Side-chain swaps in a minibinder against YbeY

The starting design was an 88-residue minibinder modelled against the endoribonuclease YbeY, with its strands lying across the target's strands and a neighbouring helix, and its tail reaching further along the surface. Every structure and change in binding described here was computed, and none was measured.

Target sequence: MRISVEVINRQRKIRVASKKVISRIKKIVSFLYETKDKKLSKITVKNPAFLLISVIFVGDQKMKELNSKYRGKNSVTDILSFPYLENEPSGNLFLGEIIINPKKVFSQAKQYNKTFWQELDRILAHGILHLLGYDHEVSDSEARKMRKLEQKILSNLKP

Starting binder: SMEEAILKALKKEYGSLADRAVVTDKKFKNGKYNVRAHLAKFLKEGGKEYIMNYRLEFKFNPKTGEIKDVIMRKKKILVADLKLVSDQ

The two are predicted to dock like this:
Amino acid sequence: MRISVEVINRQRKIRVASKKVISRIKKIVSFLYETKDKKLSKITVKNPAFLLISVIFVGDQKMKELNSKYRGKNSVTDILSFPYLENEPSGNLFLGEIIINPKKVFSQAKQYNKTFWQELDRILAHGILHLLGYDHEVSDSEARKMRKLEQKILSNLKP
Amino acid sequence: SMEEAILKALKKEYGSLADRAVVTDKKFKNGKYNVRAHLAKFLKEGGKEYIMNYRLEFKFNPKTGEIKDVIMRKKKILVADLKLVSDQ
């Protein structure tokens, strides 16, 4: 099974190396595939040719617009995800789209005493798990499961 | 602005499908814009809020205002699943 990641950068405040983002996402998904993650296994039962993931980096203004139009909030957030989980006629599986504000990620990294890439890796893992249907807001039990899985992913992911 | 022109064209073409639109990417190439956008219509079912979301990719002609070569993906998404606030 192959993984196709498209990265689009629509902001200039924070430098983000697209090739490194693609590599990180491929490692996260490959880990979930190799460890037979239940949610990933369920959606890949038909053995798709490619898993497709879209990532877009945006600035504060675009993120505020998205958050306002989709959630009714006039604020900036770090990430929004649009889960699709749809088999395409081409034989590919589109997981969905992740929209990230790297300036917000940078601020969070400083707040949490982490490097930018440490915090971005956490945000990418978190976003991918949400695309797969993990939801930390359903219950405390589901939140713990998602956090544990996120930590396993991050421990497998080297700088 | 060009984004406003694109949004106007989307409303003209797809206003019956959706009441929200956001352009997420636009790139000028060969006299046209390659555009990515999300359109949405809000639904309320069983006390929960959903969107019927449309992810579009298309070419936009800035001289004529025409949209063509449209690829559209449709998915009903729970609004709560759009929000991701990472915590430590």

The binder's H38, A40, F42, I51 and L82 gathered around target Y70. Nearby, its R36, R55, R73 and K75 paired with target glutamates, while L84 in the tail rested against target I79, S81, H126 and H130. Each variant was made from the best design so far, called the incumbent, and every swap refers to a binder position.

The first swap was T24L, in the first strand, where threonine only grazed target R10, I56, L66, E97 and I99. Predicted engagement of the target intensified, and this variant became the incumbent. Leucine settled against target I56, L66 and I99, probably filling a hydrophobic patch that the shorter, polar threonine had covered poorly. Among other shifts, binder R36 gained a salt bridge to target E97.

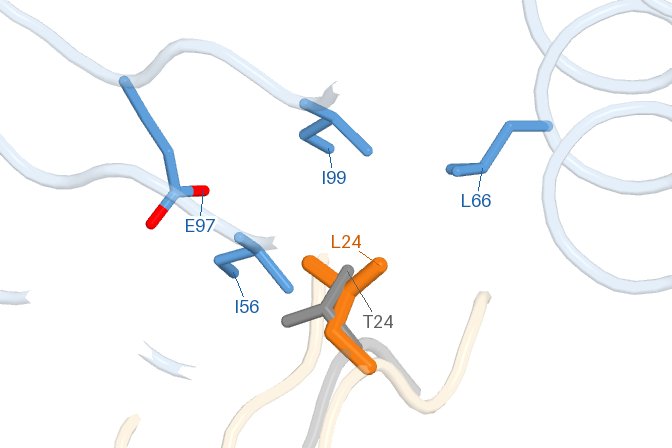
T24L with target I56, L66, E97 and I99, showing the old side chain in gray, the new one in orange and target residues in blue. Only one of the repeated predictions is pictured each time, with dashes for its possible hydrogen bonds; the text goes by what most predictions agree on, which may be fewer bonds.

The next variant combined A40P and V85A. A40, in the second strand, had touched target Y70, and V85, in the tail, had touched target H126. Computed affinity was higher than the incumbent's, and both swaps were carried forward. Both contacts survived, and the backbone of A85 formed hydrogen bonds to target D78 and R122. Proline may have stiffened its strand, or alanine may have let the tail lie closer, but neither swap was tested alone.

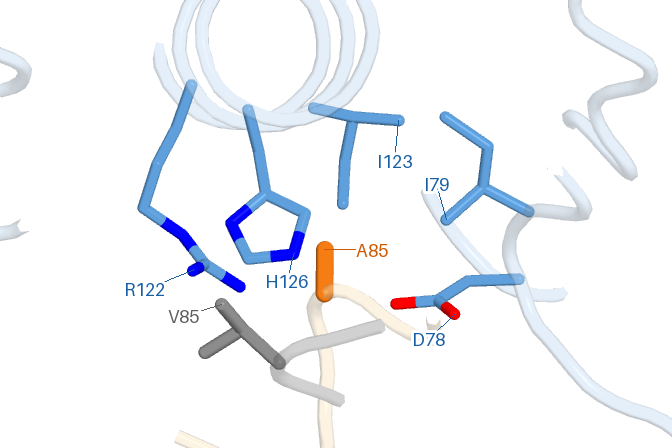
V85A with target D78, I79, R122, I123 and H126.

L24D replaced the leucine lying against target I56, L66 and I99. The predicted outcome was a large loss of affinity, so leucine stayed. Aspartate still touched I56 and made a backbone hydrogen bond to target R10, but it lost the packing with L66 and I99 and sat near target E97. A charge on a greasy patch, next to a like charge, probably explains the cost.

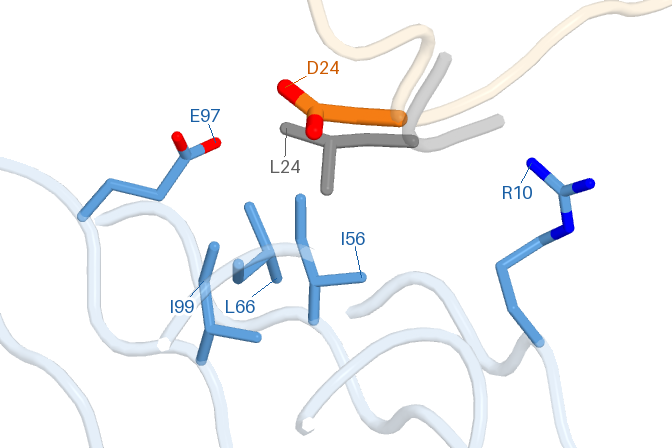
L24D with target R10, I56, L66, E97 and I99.

Consider R36N, in the second strand, where arginine formed salt bridges with target E6 and E97 and a hydrogen bond with S54. Relative to the incumbent, modelled affinity was lowered, and the swap was dropped. Asparagine merely brushed target I8. Short and neutral, it apparently could not replace the charge pairing, even though binder R55 took over the bond to S54.

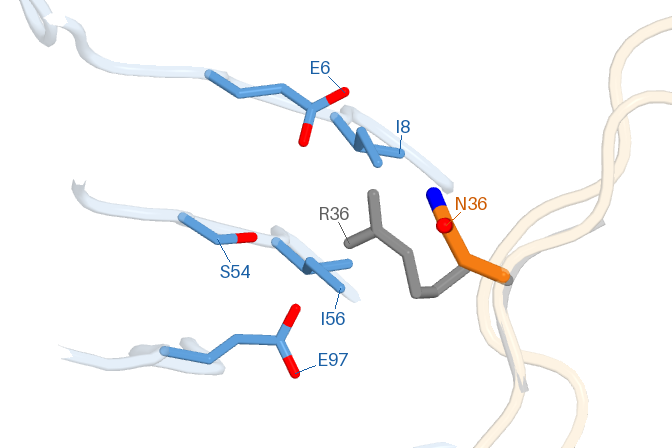
R36N with target E6, I8, S54, I56 and E97.

N53M changed a third-strand asparagine that leaned on target Y70 and hydrogen-bonded to both Y70 and Y84. The prediction flagged little change in affinity, and the incumbent stood. Methionine gave up those bonds and lay against target Y70 and F82, while some tail contacts shifted. The added nonpolar contact may have roughly paid for the lost polar bonds.

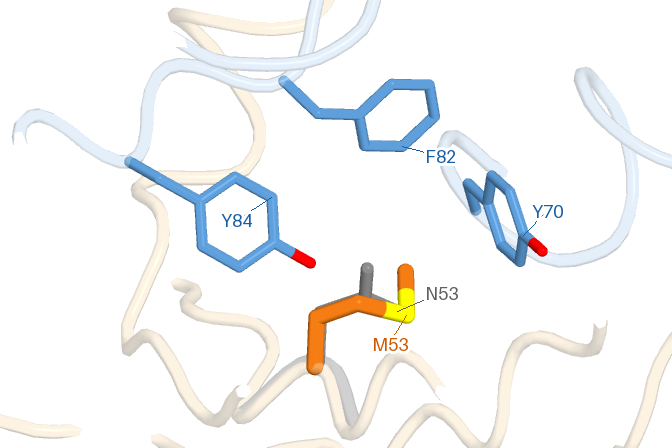
N53M with target Y70, F82 and Y84.

On the same strand, I51Y replaced an isoleucine that rested on target Y70. The variant was expected to bind about as well as the incumbent and was not kept. Tyrosine reached target F82 as well as Y70. There seemed to be room for a ring here, but the extra contact brought no clear benefit.

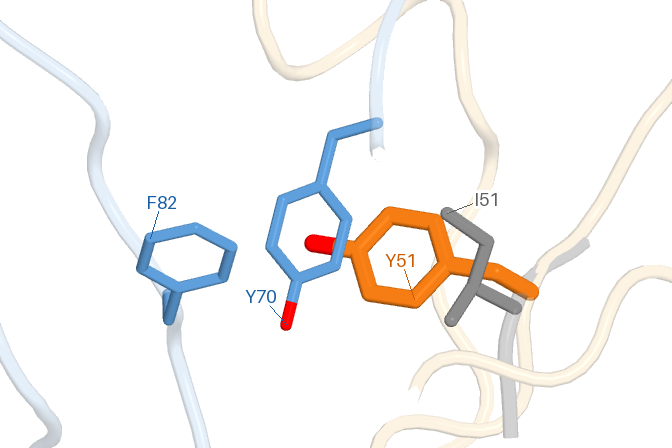
I51Y with target Y70 and F82.

L84A altered the tail, where leucine by now lay against target R71 and T77 and made a backbone hydrogen bond to H126. Engagement of the target strengthened in the prediction, making this variant the incumbent. Alanine only skimmed target R71, T77, D78, I79 and H126, so the contacts do not explain the gain. One possibility is that the tail sat more comfortably without a bulky side chain.

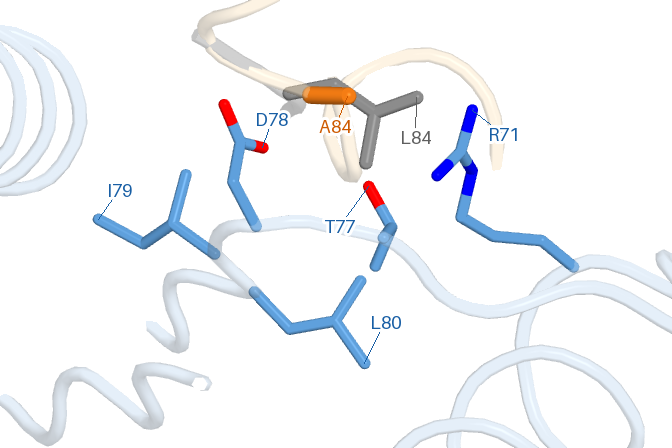
L84A with target R71, T77, D78, I79 and L80.

H38K exchanged a second-strand histidine that hydrogen-bonded to target Y70 and E97 and pressed against Y70 and F82. Predicted affinity was similar to the incumbent's, so histidine remained. Lysine laid its carbon chain along target Y70, F82 and I99, hydrogen-bonded to Y84 and formed a salt bridge with E97. Both side chains offer nonpolar surface together with a polar partner for E97, which may be why either served.

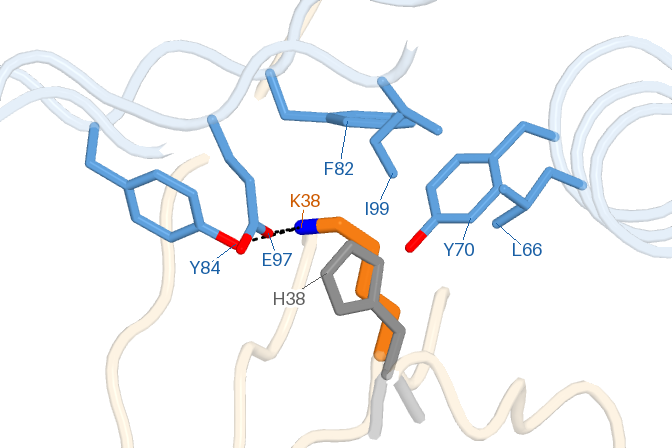
H38K with target L66, Y70, F82, Y84, E97 and I99.

R36K returned to the arginine that linked target E6, S54 and E97. The computed result was a loss of affinity, and arginine was retained. Lysine kept the salt bridge to E6 and touched target I8, but the links to E97 and S54 were gone. Positive charge alone was apparently not enough: arginine's broad guanidinium group can engage several partners across a span that lysine's small amino group cannot easily cover.

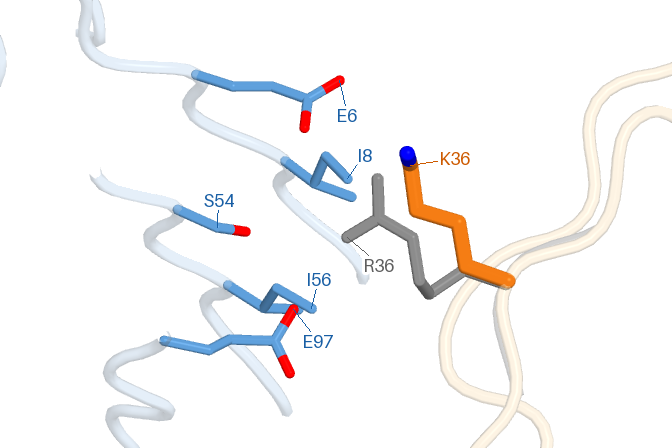
R36K with target E6, I8, S54, I56 and E97.

Now take R73E, in the fifth strand, where arginine lay against target Y84 and F94 and paired with E86 and E88. Predicted affinity fell relative to the incumbent, and the swap was set aside. Glutamate lost the aromatic contacts and placed a negative charge near E88. Repulsion and lost packing probably both contributed, and a salt bridge from binder K75 to target E86 did not make up for them.

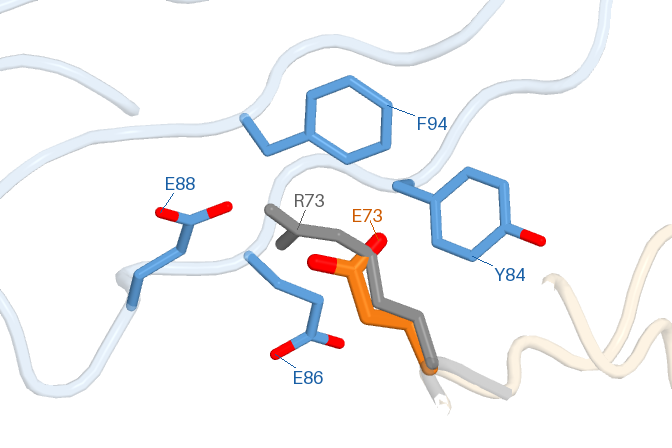
R73E with target Y84, E86, E88 and F94.

R36A put alanine in place of the arginine bonded to target E6, S54 and E97. The calculation flagged a large drop in affinity, and the incumbent held. Alanine made no lasting contact with the target. It fared worse than asparagine or lysine had against their incumbents, plausibly because a methyl group offers neither reach nor polarity at this acidic site.

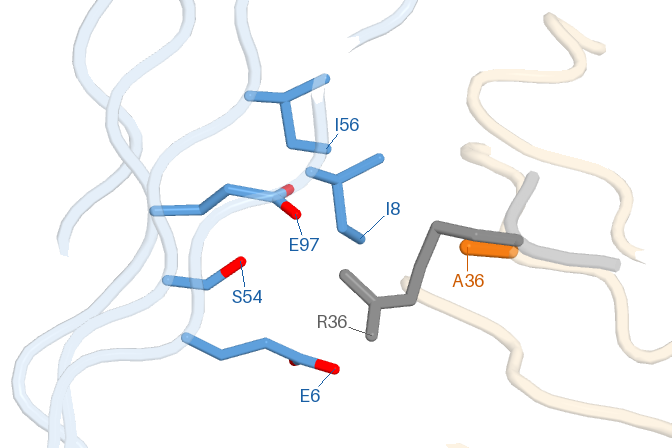
R36A with target E6, I8, S54, I56 and E97.

V22I enlarged a first-strand valine that sat against E65, L66 and K69 on a target helix. This variant was predicted to bind about as tightly as the incumbent, and valine stayed. Isoleucine kept L66 and K69 while trading E65 for target K62 and Y70. The helix face seemed to accept either branched side chain.

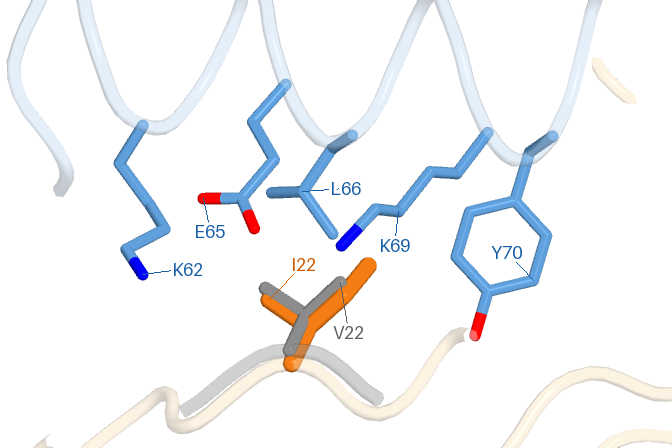
V22I with target K62, E65, L66, K69 and Y70.

I51L moved the branch point of the side chain resting on target Y70. Modelled engagement of the target waned, so isoleucine was kept. Leucine still touched Y70, but binder N53 lost both its hydrogen bond and its packing with that tyrosine. Since the larger I51Y had been tolerated, the likely trouble was leucine's shape and its effect on this neighbour, more than its size.

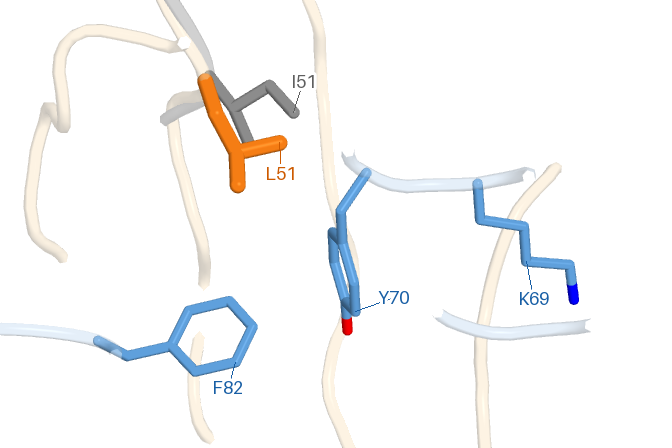
I51L with target K69, Y70 and F82.

A84S added a hydroxyl to the tail alanine, which was in only light contact with target R71, T77, D78, I79 and H126. Computed affinity was close to the incumbent's, and alanine remained. Serine brushed the same residues just as lightly. With alanine ahead of leucine and level with serine, small size seemed to matter more here than polarity.

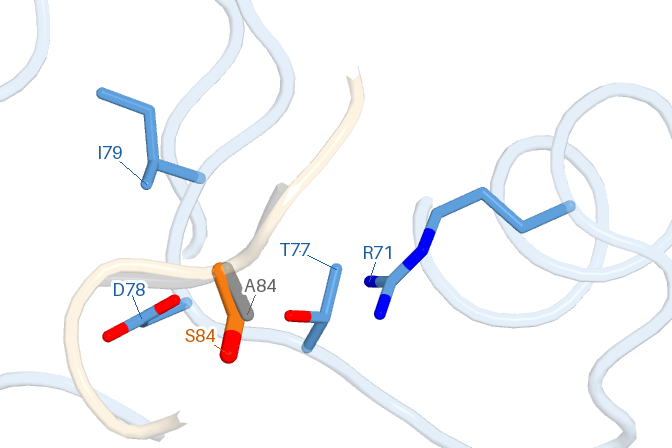
A84S with target R71, T77, D78 and I79.

V79R changed a loop valine that scarcely reached target Y70. The predicted outcome was a gain of affinity, and the variant became the incumbent. Arginine hydrogen-bonded to the backbone of Y70 and lay alongside target R71. Because R71 is also positive, the benefit probably came from reach and hydrogen bonding, with no charge pairing involved.

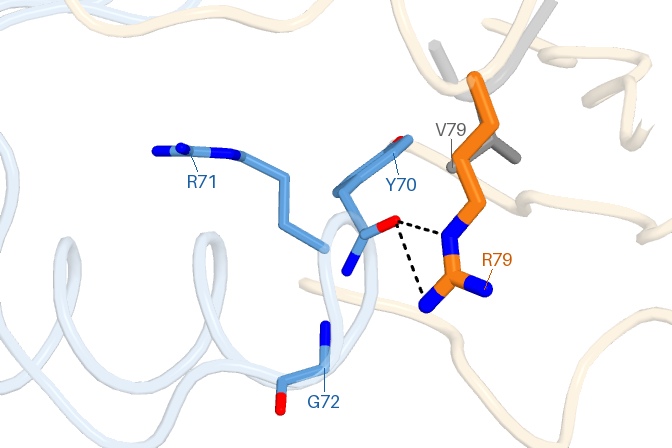
V79R with target Y70, R71 and G72.

Consider F42V, in the second strand, where phenylalanine leaned on target Y70. Modelled affinity was neither clearly raised nor lowered, and the incumbent was unchanged. Valine had no persistent target contact. Elsewhere, binder H38 gained packing against Y70 and binder K83 paired with target E137, while binder I77 and R79 lost their packing with target P83 and R71. Either the ring contributed little or such shifts offset its loss.

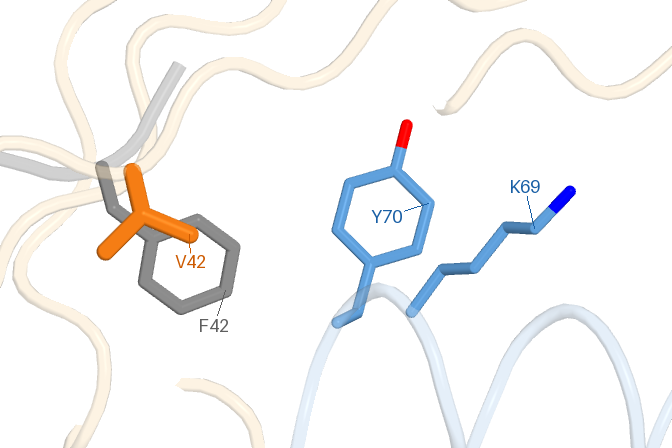
F42V with target K69 and Y70.

The best design overall carried T24L, A40P, V79R, L84A and V85A. It was predicted to bind far better than the start, and its interface was modelled with confidence.

Final binder: SMEEAILKALKKEYGSLADRAVVLDKKFKNGKYNVRAHLPKFLKEGGKEYIMNYRLEFKFNPKTGEIKDVIMRKKKILRADLKAASDQ

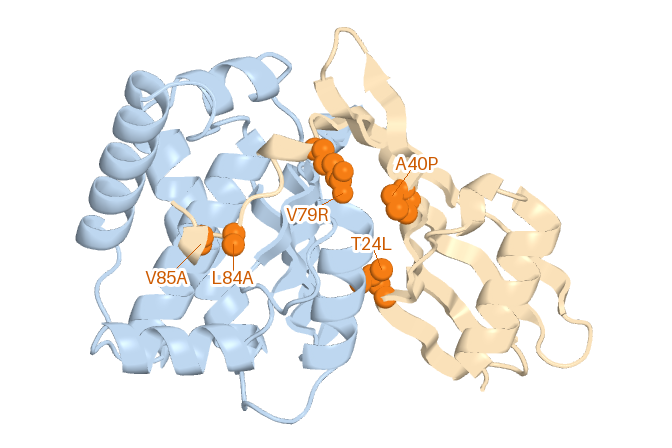
The final complex, with the target in pale blue, the binder in pale orange and the side chains that differ from the start as orange spheres.

Against YbeY, the predictions favor a hydrophobic side chain such as leucine at binder position 24, covering target I56, L66 and I99. They favor arginine at 36 to span target E6, S54 and E97, and arginine over glutamate at 73, beside target Y84, E86, E88 and F94. They also favor arginine at 79, reaching the backbone of target Y70, and a small residue at 84. Proline at 40 and alanine at 85 are supported only as a pair.

Around target Y70 the predictions allow more freedom, tolerating binder swaps V22I, H38K, F42V, I51Y and N53M individually. What they count against is an acidic residue at binder position 24 or 73, leucine at 51, and a shorter side chain at 36, even one that keeps the positive charge.